# A nanobody against a Streptomyces RICIN domain-containing protein

The target was a RICIN domain-containing protein from Streptomyces, possibly a single domain of it.

Target sequence: MPAVLAGGVYRLICAQSGKALDNGNIGNDGSPIIQSTANGGSPQQWTVTDLGHGYYKLVCVRSGEALDDNNSTSDSGVMVQKTDNGSHQQQWAVTALGNGAFRIINRHSGKALDNANNGADNTQVIQWTPNGGAPQQWNMTKVG

Starting nanobody, numbered sequentially along the chain: EVQLVESGGGLVQAGGSLRLSCVASGIDVSKTLMAWYRQPPGNERDWVATILRGSTNYADSVKGRFTVSRDNAKNTLYLQMNSLEPEDTATYYCWDQRNNIWGQGTLVTVSS

Predicted structure:
Amino acid sequence: MPAVLAGGVYRLICAQSGKALDNGNIGNDGSPIIQSTANGGSPQQWTVTDLGHGYYKLVCVRSGEALDDNNSTSDSGVMVQKTDNGSHQQQWAVTALGNGAFRIINRHSGKALDNANNGADNTQVIQWTPNGGAPQQWNMTKVG
Amino acid sequence: EVQLVESGGGLVQAGGSLRLSCVASGIDVSKTLMAWYRQPPGNERDWVATILRGSTNYADSVKGRFTVSRDNAKNTLYLQMNSLEPEDTATYYCWDQRNNIWGQGTLVTVSS
Repeated sequence: MPAVLAGGVYRLICAQSGKALDNGNIGNDGSPIIQSTANGGSPQQWTVTDLGHGYYKLVCVRSGEALDDNNSTSDSGVMVQKTDNGSHQQQWAVTALGNGAFRIINRHSGKALDNANNGADNTQVIQWTPNGGAPQQWNMTKVG
Repeated sequence: EVQLVESGGGLVQAGGSLRLSCVASGIDVSKTLMAWYRQPPGNERDWVATILRGSTNYADSVKGRFTVSRDNAKNTLYLQMNSLEPEDTATYYCWDQRNNIWGQGTLVTVSS
């Protein structure tokens, strides 16, 4: 599988809401990841590391913690930040969609990162069965 | 105006149970993402549980011990807390995600 992203720091903007993937400006382990109005701050900056074999790790700059599926395989499972542990719960397949956006699929659950089809700030980001809809489309812009 | 009022906190021995209530006004708890958070003394608020429609999610520290639910007729959110331990001591808050409104909290103290 060809790599679709260079390593670096990214902002992730949901196509449905125009909002950024955000750690809630909190360092607590296990805290939900949300969407919020884009502001360029470190809660919205994600260090993306290519792990090989089509998988990536996403670590929030603010907390140093990895995007994690909360050990859930269910639709509507809430995504969290957790200490980087190398698990499949923290590994994400990132696929270009051809329109400039990406689908982001959890290795453990096979589910897509999804904004719950909700345009509001502070919406907890979930996982959901991949369906290609705008709630599952993420514009990834390298910022560092 | 959205208001959330928590109740049901108190002193309980380790191993015991409590049920917290959050009575909402100005919103419909059945149509909104609602959550419980807790703030241990001297610490930041920690996420406890989330309910949206029929879907519930829990922090690892409370999975299997706590259950979030709601009574739509009473517009009330509940947190059933079983097998309580001293580390569960905190002020518990309910949260309305859409309006970003918090209740005033209810204190739970778990004694050893």

All structures and binding outcomes here were computed rather than measured.

## The CDR2 and CDR3 contacts

As a result of T to I at position 50 and Y to R at position 58, predicted affinity fell sharply from the starting design, the initial reference. Binder T50 had hydrogen-bonded to and packed against target Q124, while binder Y58 reached target N70 through its backbone. The variant could not be placed reliably, though isoleucine's lack of a hydroxyl was a plausible cost.

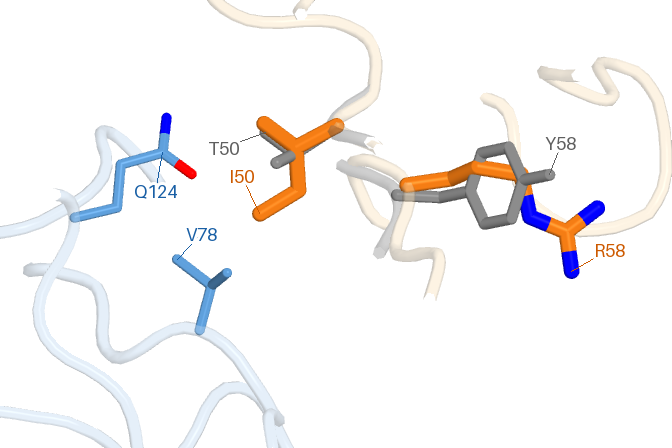
T to I at position 50 and Y to R at position 58, overlaid on the reference pose, with old side chains gray, new ones orange and target V78 and Q124 blue. Each close-up shows one of several predicted models, with close polar atoms joined by dashes; the text counts only contacts that most of the models share.

Replacing Q with S at position 97 and N with Y at position 100 was predicted to make binding much weaker. Binder Q97 had engaged the target's D121 to T123 loop through hydrogen bonds and packing, whereas binder N100 only grazed it. Serine may have been too short to reach, but no dependable structure emerged to show this.

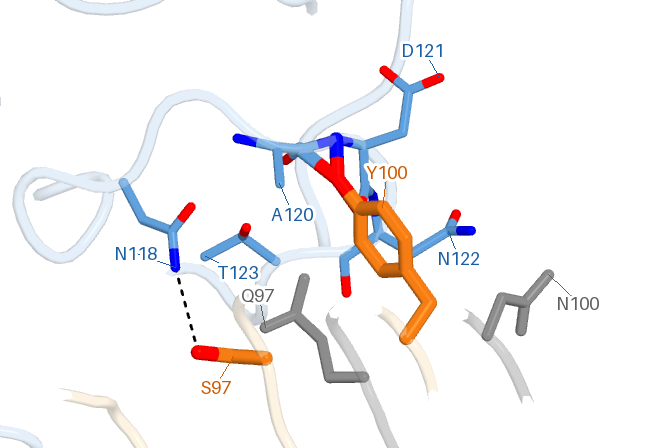
Q to S at position 97 and N to Y at position 100, beside target D121, N122 and T123.

The variant with S to Y at position 55 and W to Y at position 95 was expected to be less able to bind. Binder S55 had brushed target D75 and S76, and binder W95 had rested against target N122. With the new pose uncertain, added bulk at one site could not be distinguished from a smaller ring at the other.

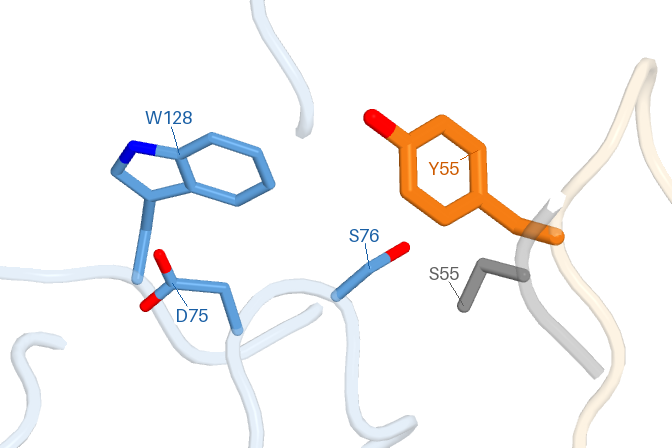
S to Y at position 55, with target D75, S76 and W128.

## Around target Q124 and V78

Under L to Q at position 33 and L to I at position 52, the modelled interface became stronger. Binder L33 had packed against target Q124; glutamine instead hydrogen-bonded to target N118. Binder I52 lightly met target S76, V78 and I126, where leucine had made no lasting contact.

Nearby, binder Y37 gained a hydrogen bond to target Q124, binder T50 met target V78, and binder Q97 traded its bonds to target D121 and T123 for one to the Q124 backbone. An amide at position 33 plausibly suited this polar patch, although neither replacement was tested alone. Both were carried into the new reference.

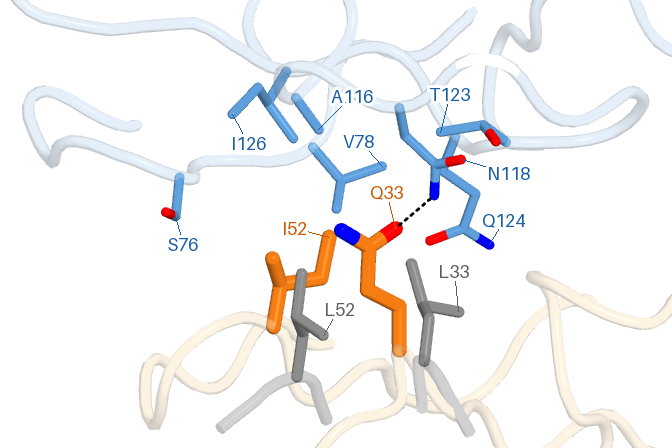
L to Q at position 33 and L to I at position 52, with target S76, V78, N118, Q124 and I126.

Checked in silico, I to M at position 52 with N to S at position 57 looked like a wash. Methionine reached target A116 and I126. Serine kept asparagine's packing and backbone hydrogen bond at target V78, but gave up target S76 and G77. Gains and losses may have cancelled, and the reference was unchanged.

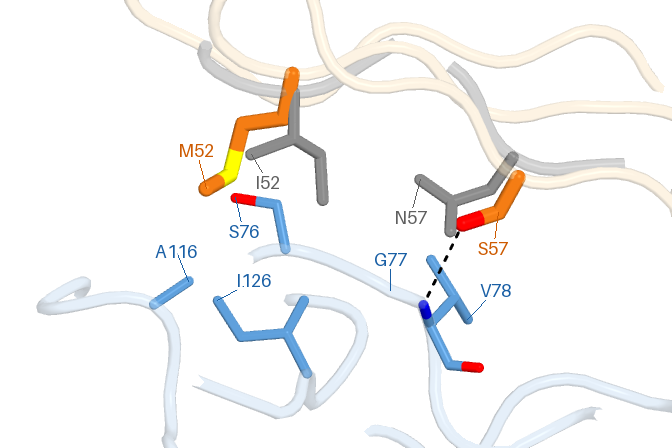
I to M at position 52 and N to S at position 57, with target S76, V78, A116 and I126.

With S to E at position 55, N to M at position 57, Y to D at position 58 and Q to D at position 97, the predicted complex seemed far more loosely bound. Methionine could not reproduce binder N57's hydrogen bonds to the target backbone, and the added acids may have been costly near target D75 and D121. No reliable pose was available to test either idea.

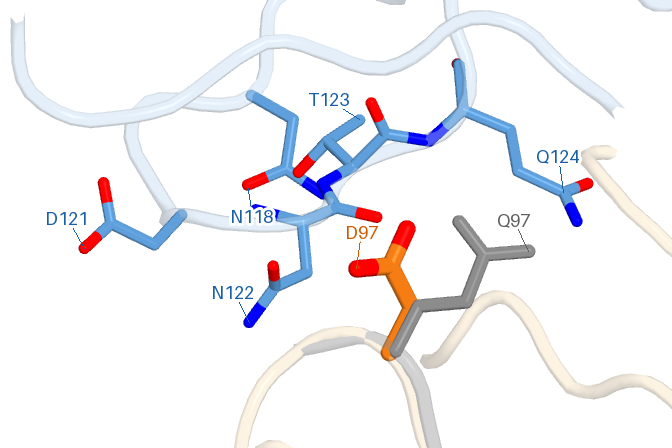
Q to D at position 97, overlaid on the reference pose near target N118, D121 and Q124.

As a result of I to G at position 52 and N to E at position 57, computed affinity dropped steeply. Glycine removed the side chain near target V78 and I126, while glutamate put a charge where asparagine had bonded to the backbone of target S76 and V78. Either could have contributed, and the binding geometry was left unresolved.

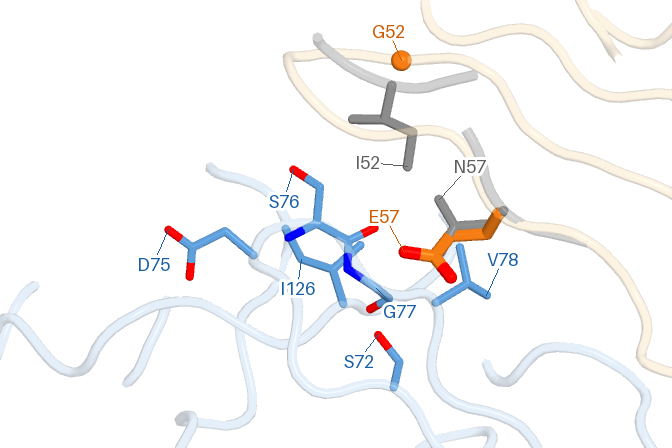
I to G at position 52 and N to E at position 57, overlaid on the reference pose near target S76, V78 and I126.

## CDR1 and the target's S76 loop

On prediction, V to I at position 29 and S to H at position 55 made binding stronger. Histidine settled against target S76, which serine had only skimmed, suggesting that the ring filled available space. Position 29 made no persistent contact before or after, though an indirect effect remained possible. Binder Q33 also moved its hydrogen bond from target N118 to the Q124 backbone, while binder Q97 moved the opposite way. This variant became the reference.

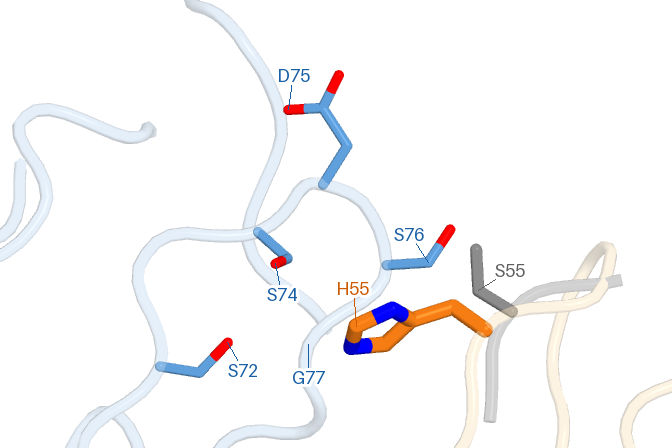
S to H at position 55, beside target S74, D75 and S76.

The variant with Q to L at position 33 and Q to N at position 97 was predicted to be far less able to bind. Leucine still lay against target Q124 but could not hydrogen-bond to its backbone. Asparagine preserved the bonds to target N118 and T123. The contacts therefore pointed toward position 33, although shortening residue 97, or binder W95's lost packing against target Q124, may also have mattered.

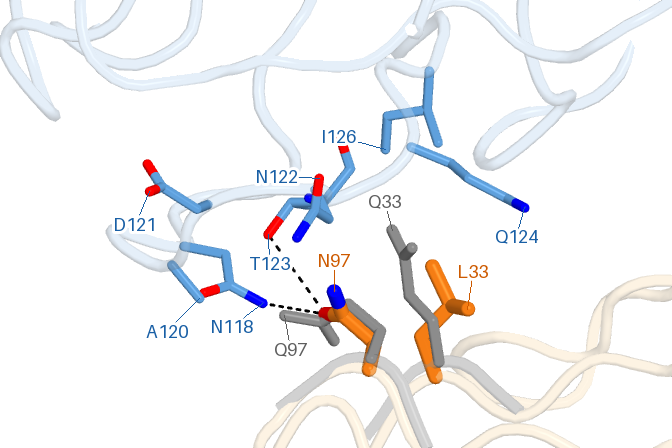
Q to L at position 33 and Q to N at position 97, with target N118, T123 and Q124.

Under A to L at position 35 and I to L at position 52, the computed interface became much weaker. Binder L35 just reached target Q124, and binder Y37 lost its hydrogen bond there, perhaps through crowding. Binder L52 lacked isoleucine's contact with target S76, while binder T50 and R53 stopped packing against target V78 and W128, respectively.

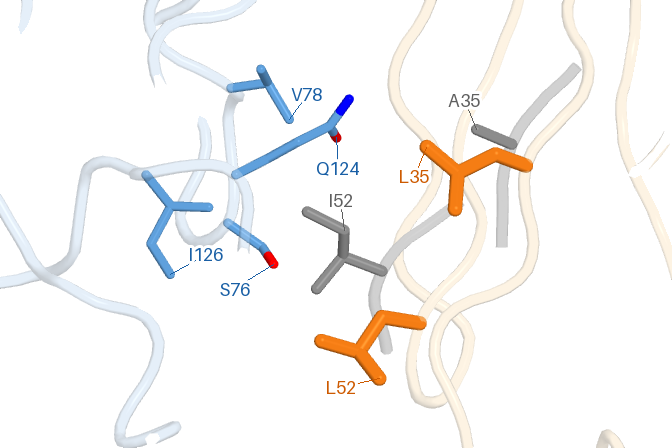
A to L at position 35 and I to L at position 52, with target S76, V78 and Q124.

## Toward target N122 and W128

In silico, T to L at position 50, N to P at position 57, Q to R at position 97 and N to L at position 100 looked like a severe downgrade. Binder T50, N57 and Q97 had all hydrogen-bonded to the target. Leucine lacks a hydroxyl, proline lacks a backbone NH, and arginine adds length and charge. Without a trustworthy pose, the loss could not be apportioned.

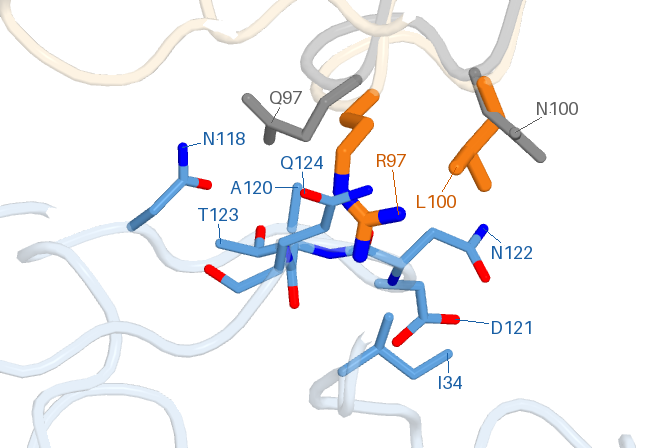
Q to R at position 97 and N to L at position 100, overlaid on the reference pose near target N118, N122 and T123.

With R to T at position 53 and N to S at position 100, the modelled complex seemed more loosely bound. Arginine had hydrogen-bonded to the backbone of target A116 and lain against target W128; the shorter threonine did neither. A new hydrogen bond from binder S100 to target N122 apparently did not compensate.

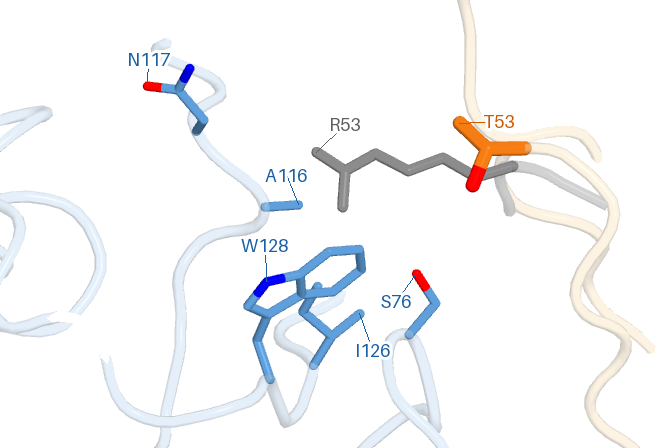
R to T at position 53, with target A116 and W128.

As a result of R to F at position 53 and N to R at position 100, predicted affinity decreased. Phenylalanine touched target A116 but lost the hydrogen bond and the contact with target W128, while binder R100 remained peripheral. Bulk alone seemed a poor substitute for arginine, although both this variant and the preceding one also lost binder W95's packing against target Q124.

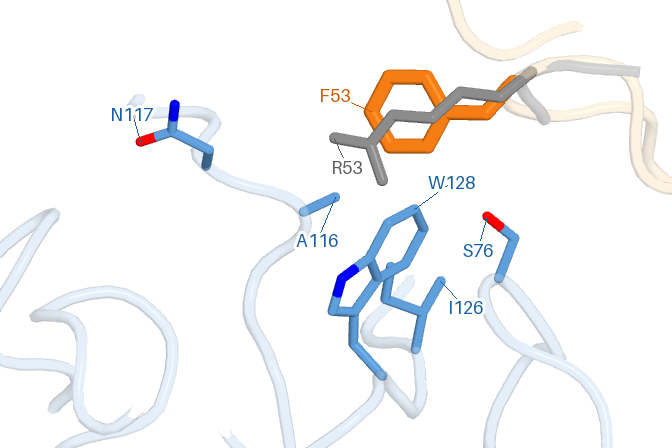
R to F at position 53, with target A116, I126 and W128.

## Along the CDR2 face

The prediction for M to L at position 34, N to S at position 57, Y to S at position 58 and N to T at position 100 was stronger binding. Binder S57 held the backbone of target V78, and binder S58 kept the bond to target N70, which used the binder's main chain and needed no ring. Binder L34 and T100 had no stable target contacts. Elsewhere, binder W47 gained packing against target V80 and binder K63 a hydrogen bond to target N70, so the benefit may have been indirect. All four replacements entered the reference.

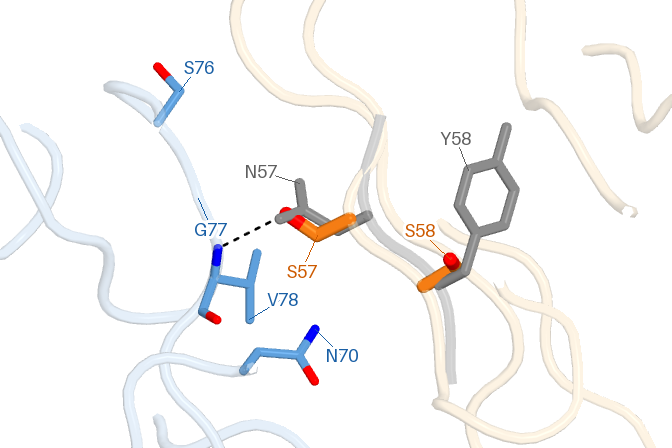
N to S at position 57 and Y to S at position 58, with target N70, S76 and V78.

The variant with Q to W at position 33, I to E at position 52, R to L at position 53 and Q to I at position 97 was expected to be much less able to bind. Hydrophobic groups replaced the hydrogen-bonding partners of target Q124, A116, N118 and T123, and a charge replaced the isoleucine against target S76. This reversal of polarity probably mismatched the surface, though the pose was indeterminate.

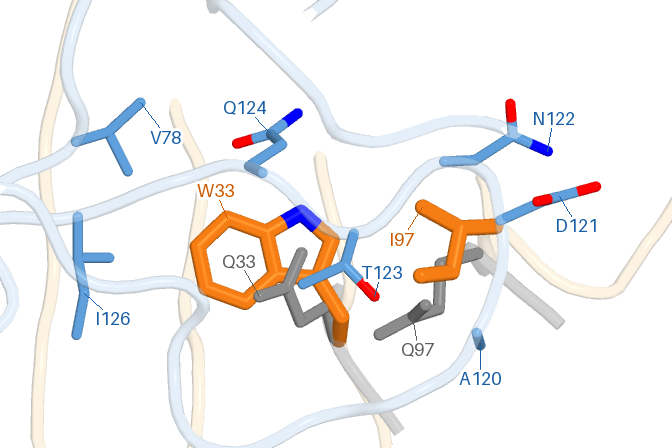
Q to W at position 33 and Q to I at position 97, overlaid on the reference pose near target T123 and Q124.

Under H to Q at position 55 and T to N at position 100, the predicted interface became weaker. Glutamine touched target S74 as well as S76, and neither residue at position 100 held a contact, so local contacts did not explain the result. Binder Q33's shift from target T123 and Q124 to N118 may have contributed.

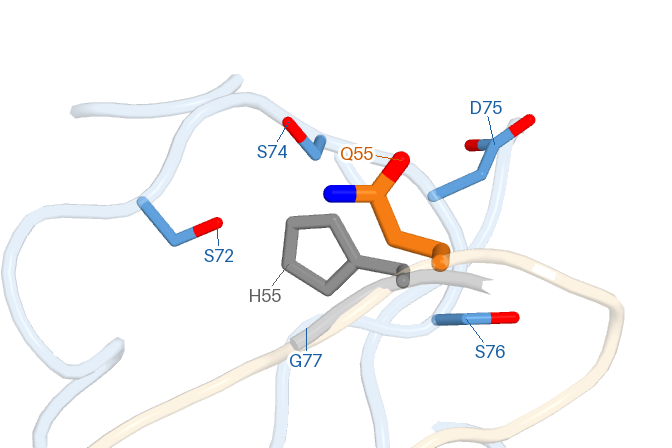
H to Q at position 55, beside target S74 and S76.

Checked computationally, T to R at position 50, R to K at position 53, S to T at position 57 and S to D at position 58 looked like a major downgrade. Binder T50 had fitted against target V78 and Q124, where arginine might not find room, and lysine lacked the flat guanidinium of binder R53. The variant had no well-defined pose, so both explanations remained tentative.

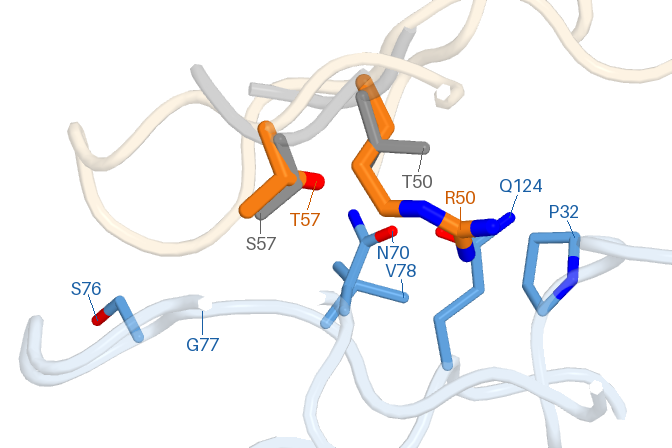
T to R at position 50 and S to T at position 57, overlaid on the reference pose near target V78 and Q124.

With I to R at position 52, R to Y at position 53, S to L at position 58 and T to S at position 100, the computed complex seemed far more loosely bound. Disturbing binder I52's fit against target S76 and binder R53's hold on target A116 and W128 was a plausible cause, but no convincing pose was found.

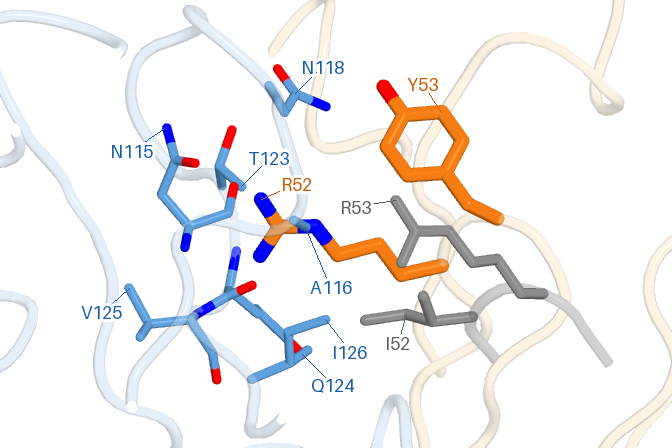
I to R at position 52 and R to Y at position 53, overlaid on the reference pose near target A116, N118 and I126.

## The interface as a whole

The best design, predicted to bind far better than the start, carried I29, Q33, L34, I52, H55, S57, S58 and T100.

Final sequence: EVQLVESGGGLVQAGGSLRLSCVASGIDISKTQLAWYRQPPGNERDWVATIIRGHTSSADSVKGRFTVSRDNAKNTLYLQMNSLEPEDTATYYCWDQRNTIWGQGTLVTVSS

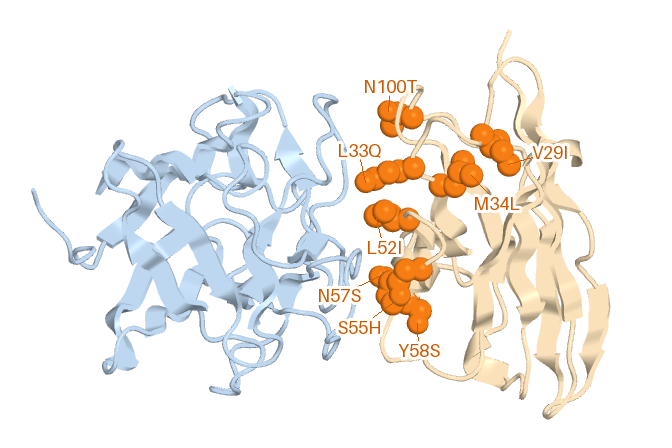
The final complex, with the target pale blue, the binder pale orange and side chains that differ from the start as orange spheres.

The predictions favored neutral hydrogen-bonding side chains facing target N118, T123 and Q124, supplied by binder Q33, Y37, T50 and Q97. Along the target's S76 to V78 loop, they favored binder I52 and H55 for packing, with methionine apparently tolerated at position 52, and a small polar serine or asparagine at position 57. Binder R53 suited target A116 and W128, while position 58 worked through its backbone. The binder's framework residues D46, W47, D60 and K63 met target N28, P32 and V80, K82, and N70, respectively, but were never varied.

The predictions disfavored variants with larger side chains at positions 35 or 50, hydrophobic ones at 33 or 97, charge or glycine at 52, or anything tried in place of R53. Because replacements always came in groups, these preferences were inferences, and together they pointed to a binder that keeps its polar contacts and fits closely without crowding.